# A minibinder against streptococcal ABC-three component system middle component 7

The starting design was a helical minibinder of 73 residues that rested its first and third helices against the target, ABC-three component system middle component 7 from Streptococcus.

Target sequence: MKLPNKAVSYKKSILPLFPIILEALQNNDYSPRELYIKLYKKIDSITLFTDAVTCLYALKKIDMNENGMLYYVKTN

Starting design: MSEEEELDILMWRLALNKAAEAIERLKEKGLGDEYIERFEYFKELYERGEVDEESVEEFMEFLKELVRKLKEA

This is the structural model for those sequences.
């Protein structure tokens, strides 16, 4: 486990949020606002939350429908 | 920037990706040209940071329209 630069530290800062976000979306669909409110006490900053959601979306672990609801993607 | 603004920006970023995909699929069916000007308007708002709750709601309605059109085609 050797990624000693600032990019690695940043990703480690958001990595704990991934299982938290994924677990919540496995139980229910949420808009980004609703998801943030649900997880508010577990999140250190809004910027980390939005970065984590963006990462999970780019990794195709979550998606958003036309009603603005995030949902868990079962494809891996 | 407020938390509400951060959440609006997140919604907008994801919606832009979804709308771009929808327009590409409409173009494959010969239909997407009528939506390009509206898409570029919303994309420009995002790039300038002019994103708020009202503009996010407007864009989500646009995305619903794109999806509806795709289903009709």

Every structure described here, and every gain, loss or neutral effect, was computed rather than measured.

Helix 1 supplied a row of hydrophobic side chains. Its Leu7 lay among the target's Arg33, Tyr36, Ile46 and Phe49, and its Leu10 against Pro32, Thr50 and Val53. Further along, binder Met11 met target Pro32, Met64 and Gly68, while binder Leu14 met target Tyr57 and Met64. Salt bridges flanked this row, joining the binder's Glu4 and Lys18 to the target's Arg33 and Asp63, respectively. Helix 3 leaned mainly on the target loop bearing Glu66.

## Candidate 1: L10Y, K18R, M60Q and L63I

Computed binding went down sharply when L10Y, K18R, M60Q and L63I were introduced together. On helix 1, Tyr10 kept the leucine's neighbours and added hydrogen bonds to target Thr50 and Thr54, while Arg18 kept the salt bridge to target Asp63 and also reached Met64. On helix 3, Ile63 still met target Glu66, but Gln60 gave up most of the methionine's packing. Binder Arg13 lost its hydrogen bond to target Thr54.

The bulky tyrosine may have fitted poorly against the target helix, although no substitution could be blamed individually. The starting design remained the running best.

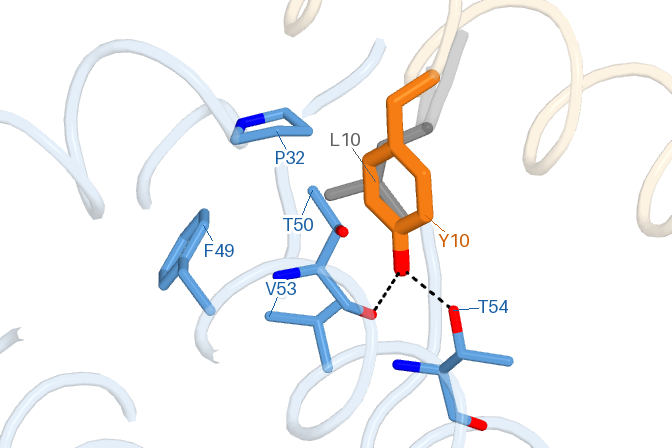
L10Y beside target Pro32, Thr50, Val53 and Thr54, with the old side chain in gray, the new one in orange and target residues in blue. Dashes in these pictures mark polar contacts in a single prediction; the text counts only contacts that most of the models share.

## Candidate 2: E3L, E4K, M11A and K18Y

The combination of E3L, E4K, M11A and K18Y, all in helix 1, was far inferior by the score and was discarded. It could not be placed reliably on the target, so only the former contacts offered clues. Binder Glu3 had hydrogen-bonded to target Tyr36, which a leucine side chain cannot do. The charges that had paired with target Arg33 and Asp63 were reversed or removed, and alanine was probably too short to replace methionine against target Pro32 and Met64.

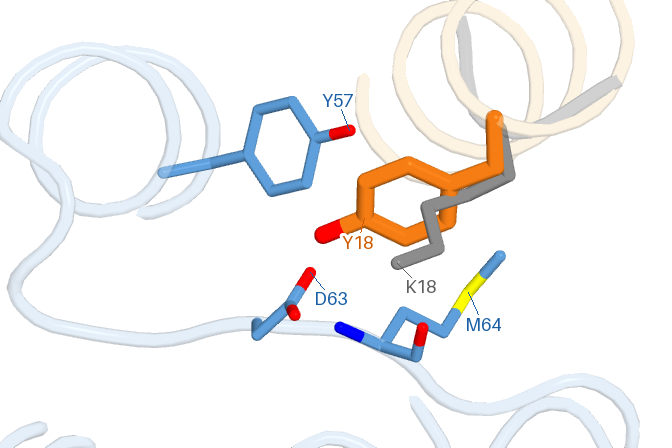
K18Y laid onto the earlier design's pose, near target Tyr57, Asp63 and Met64.

## Candidate 3: E6M, M11H, S55T and M60Q

Together, E6M, M11H, S55T and M60Q were predicted to be beneficial. In helix 1, Met6 extended the glutamate's contact with target Ile46 to include Thr47. Binder His11 still lay against target Pro32 and Met64 and formed a hydrogen bond to the backbone of Gly68, its ring offering both a packing surface and polar nitrogens. In helix 3, position 55 had no lasting target contact before or after, and Gln60 only grazed target Glu66.

Elsewhere, binder Lys18 gained packing with target Met64, and binder Glu21 a hydrogen bond to target Tyr57. The credit could not be divided from this comparison, and all four substitutions entered the new running best.

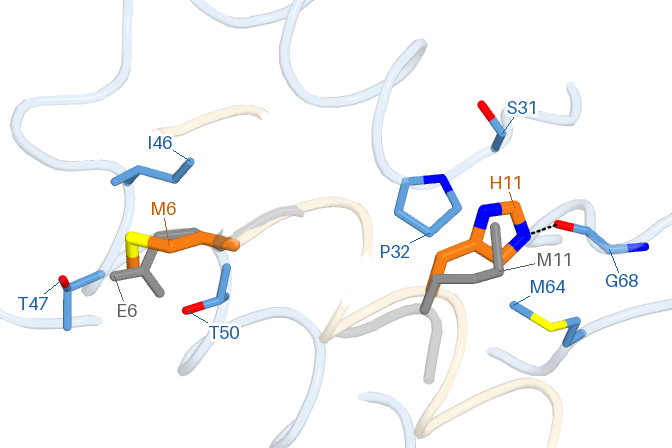
M11H and E6M with target Pro32, Ile46, Thr47, Met64 and Gly68.

## Candidate 4: E44R

E44R left computed binding essentially unchanged. The position lay in binder helix 2, where neither glutamate nor arginine made steady contact with the target, which probably explained why a charge reversal mattered so little. It was not carried forward.

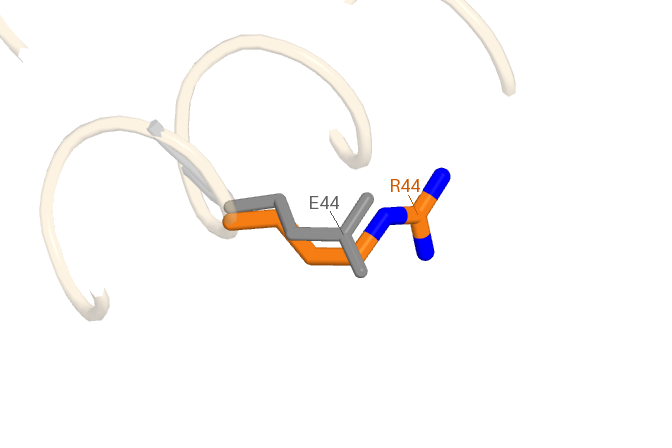
E44R, with no target residue near enough to be drawn.

## Candidate 5: L7D

L7D was predicted to be strongly deleterious and was rejected. The helix 1 leucine had nestled among target Arg33, Tyr36, Ile46 and Phe49, whereas aspartate merely brushed Pro32 and Arg33. The binder shifted, and its Glu3 lost the hydrogen bond to target Tyr36. Burying a carboxylate costs it its hydration, and the nearby arginine apparently could not compensate in so nonpolar a site.

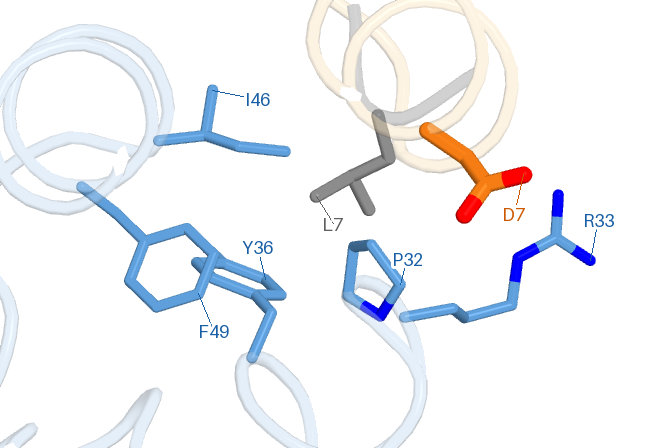
L7D among target Pro32, Arg33, Tyr36, Ile46 and Phe49.

## Candidate 6: K71R

By the score, K71R was about level with the running best. Near the end of binder helix 3, lysine had scarcely reached target Glu66, while arginine formed a salt bridge with it. Ion pairs at an interface's edge compete with water and often yield little, as may have happened here. Lysine was retained.

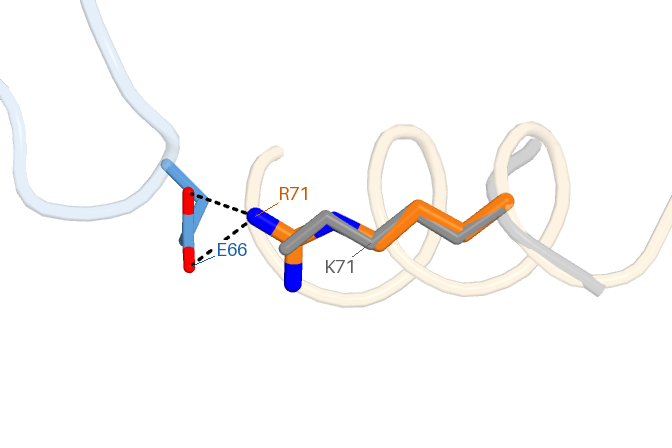
K71R next to target Glu66.

## Candidate 7: L14I

The predicted effect of L14I was neutral. In helix 1, isoleucine met target Tyr57 and Met64 just as leucine had, suggesting that either isomer suited the site. Hydrogen bonds were rearranged around it: binder Arg13 regained its bond to target Thr54, while the binder's His11, Lys18 and Glu21 lost theirs to the target's Gly68, Met64 and Tyr57, respectively. The running best kept leucine.

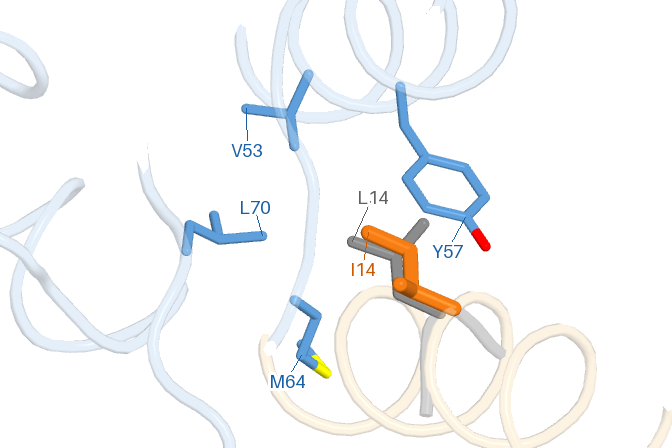
L14I with target Val53, Tyr57, Met64 and Leu70.

## Candidate 8: K64N

With K64N, computed binding went down steeply. The helix 3 lysine had lain against target Glu66, but the shorter asparagine found no steady partner. Binder Leu63 also lost its hold on that glutamate, and binder His11 its hydrogen bond to target Gly68. Lysine's length, perhaps aided by its positive charge, seemed to help seat helix 3 on this loop, and it stayed in the running best.

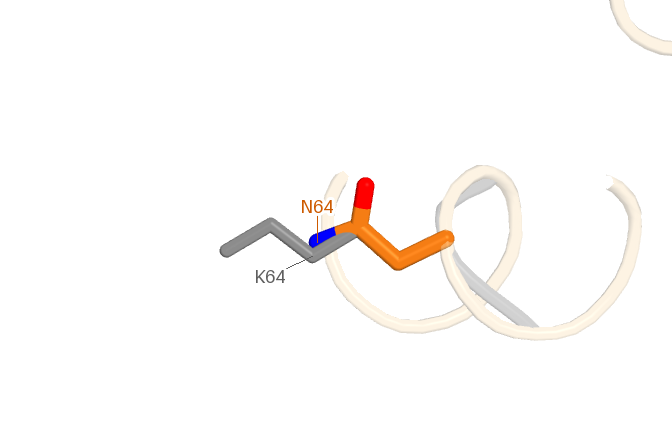
K64N with the old binder laid onto the new pose and no target residue close enough to be drawn.

## Candidate 9: M6W, L7M, L10T and N17M

A candidate carrying M6W, L7M, L10T and N17M in helix 1 was greatly inferior by the score. Binder Trp6 and Met7 kept their predecessors' partners. Binder Thr10 hydrogen-bonded to target Thr50 but no longer reached Val53, and binder Met17 traded a hydrogen bond to target Tyr57 for wider packing that included Thr54 and Ala58.

Binder Arg13 gained a salt bridge to target Asp51, while binder His11 lost contacts with target Pro32 and Gly68. Poorer central packing may have outweighed the additions, though the individual effects were unresolved. None of the substitutions was kept.

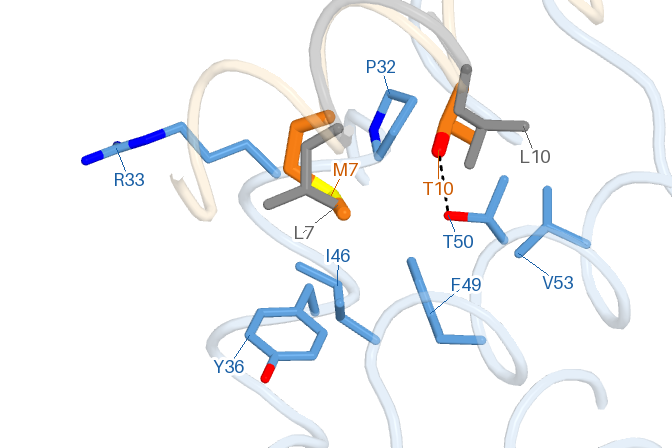
L7M and L10T against target Pro32, Tyr36, Phe49, Thr50 and Val53.

## Candidate 10: Q60M

Q60M, which restored the original helix 3 residue, was predicted to be highly deleterious. Glutamine had only skimmed target Glu66, and methionine made similarly faint contact with Glu66, Asn67 and Gly68. The binder's Lys18 and Glu21 lost hydrogen bonds to the target's Met64 and Tyr57, but the same losses had accompanied the neutral L14I. The contacts therefore did not explain the result. Glutamine was nonetheless favored in this background and was retained.

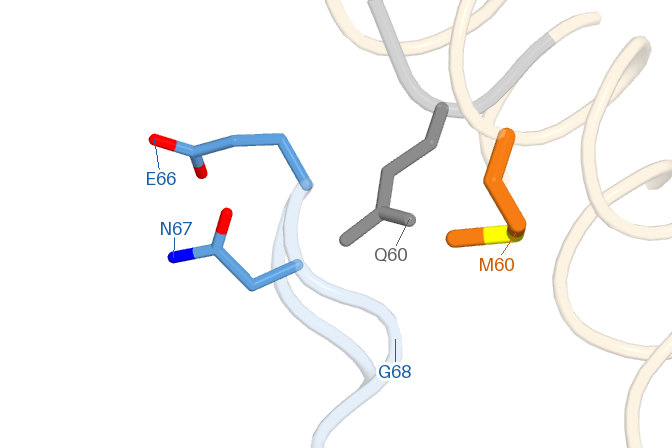
Q60M beside target Glu66, Asn67 and Gly68.

## Candidate 11: L10I, H11E, Q60S and V67K

Combining L10I, H11E, Q60S and V67K sent computed binding far down, leaving the running best unchanged. No dependable model of the complex emerged. In helix 1, Glu11 would have brought a charge against target Pro32 and Met64, and Ile10 a different branching against target Thr50 and Val53. In helix 3, the set replaced both Gln60 and a valine that had rested on target Glu66. Any of these might have contributed.

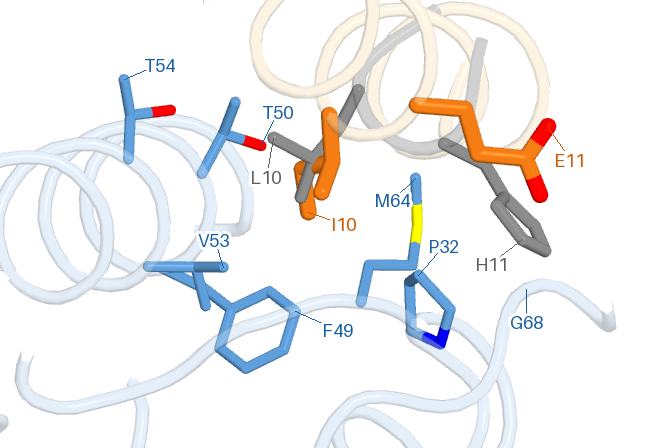
L10I and H11E near target Pro32, Thr50, Val53, Met64 and Gly68.

## Candidate 12: L7F

L7F proved much inferior by the score and was dropped. The ring on helix 1 touched all the leucine's partners, as well as target Pro32. However, binder Glu3 lost its contacts with target Tyr36, and binder His11 its packing with target Pro32, as though the larger side chain had crowded them away. Taken with L7D, this suggested a site selective for shape as well as hydrophobicity.

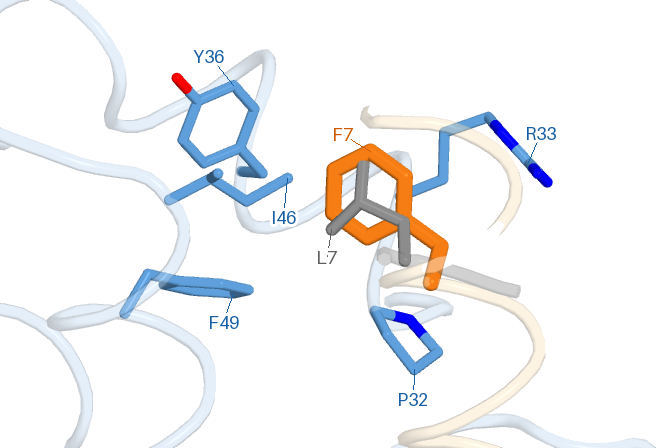
L7F among target Pro32, Arg33, Tyr36, Ile46 and Phe49.

## Candidate 13: L14W

The prediction for L14W was severely deleterious, and the binder's placement became uncertain. Leucine had fitted against target Tyr57 and Met64 from helix 1, and isoleucine had served about equally well. The much larger indole probably exceeded the available room. Leucine was again retained.

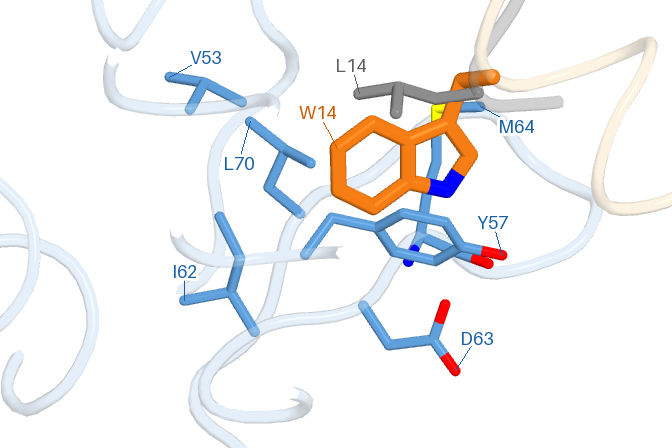
L14W with target Val53, Tyr57, Met64 and Leu70.

## Candidate 14: N17A

Computed binding went up with N17A. Alanine surrendered the asparagine's hydrogen bond to target Tyr57 but still lay against that residue. The tyrosine also gained a hydrogen bond to the backbone of binder Lys18 and packing from binder Glu21. A small side chain with high helix propensity may have let helix 1 settle more snugly against the ring. This candidate became the running best.

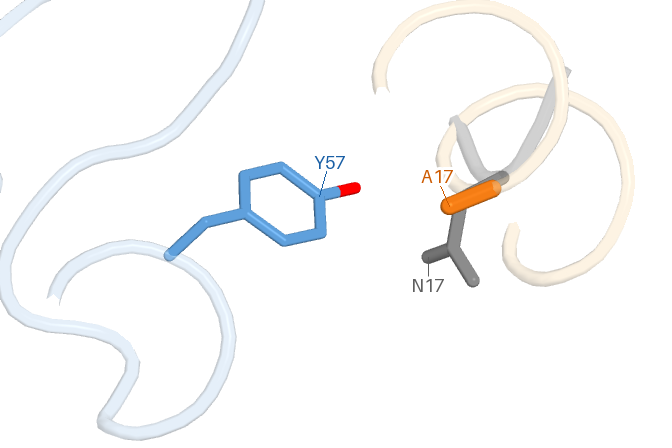
N17A beside target Tyr57.

## Candidate 15: E21R

E21R was far inferior by the score and was not adopted. From helix 1, glutamate had made a salt bridge with target Lys60 and both packed against and hydrogen-bonded to Tyr57, despite the like charge of nearby Asp63. Arginine made only glancing contact with target Lys60 and Asp63. The lysine and tyrosine interactions apparently mattered more than relief from repulsion by the aspartate.

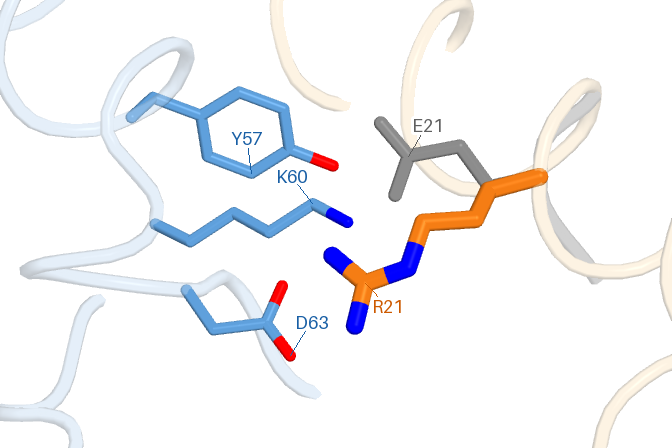
E21R with target Tyr57, Lys60 and Asp63.

## Candidate 16: M6R, H11E, A17G and Q60M

As a group, M6R, H11E, A17G and Q60M were predicted to be strongly deleterious. In helix 1, Arg6 stayed against target Ile46 and hydrogen-bonded to Thr47. Binder Glu11 kept target Met64 but lost Pro32 and Gly68, and binder Gly17 hardly reached target Tyr57. In helix 3, Met60 brushed the target from Met64 to Gly68.

Q60M had already been unfavorable alone, while a charge at position 11 and a flexible glycine within the helix may have added to the cost. The set was discarded.

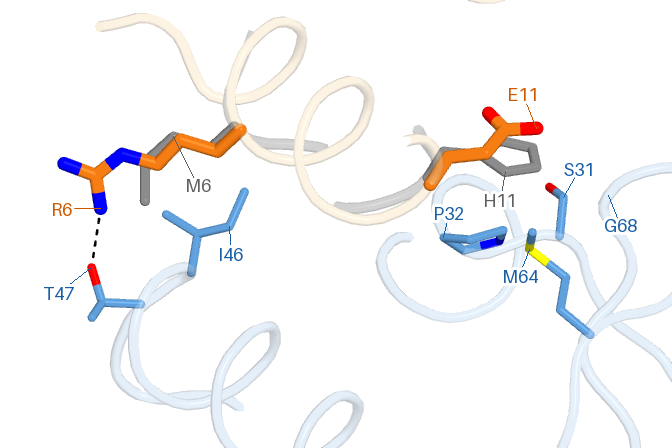
H11E and M6R with target Pro32, Ile46, Thr47, Met64 and Gly68.

## The resulting design: E6M, M11H, N17A, S55T and M60Q

Candidate 14 was the best overall, combining N17A with the substitutions of candidate 3. It was far superior to the starting design by the score, and its interface was predicted with confidence.

Final sequence: MSEEEMLDILHWRLALAKAAEAIERLKEKGLGDEYIERFEYFKELYERGEVDEETVEEFQEFLKELVRKLKEA

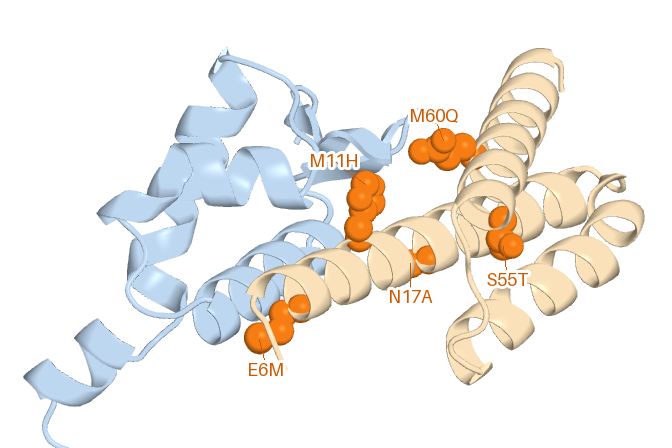
The whole final complex, with the target in pale blue, the binder in pale orange and side chains that differ from the start as orange spheres.

## What the target wants from a binder

The predictions favored a helix presenting medium-sized aliphatic side chains: Leu7 toward target Tyr36, Ile46 and Phe49, Leu10 toward target Pro32 and Val53, and leucine or isoleucine at position 14 toward target Tyr57 and Met64. Binder Met6 and His11 completed this face, although they, like Leu10, were never varied alone.

Around that core, the predictions preferred a binder with alanine over asparagine at position 17, Glu21 facing target Lys60 and Tyr57, and Gln60 and Lys64 beside the target's Glu66 loop. The salt bridges from binder Glu4 and Lys18 also persisted in the final design.

The predictions argued against aspartate at binder position 7, aromatic bulk at 7 or 14, charge reversal at 21, a return to methionine at 60 and shortening Lys64 to asparagine. Extra hydrogen bonds or salt bridges did not reliably raise computed binding, and preserving the fit of the hydrophobic face appeared to matter more.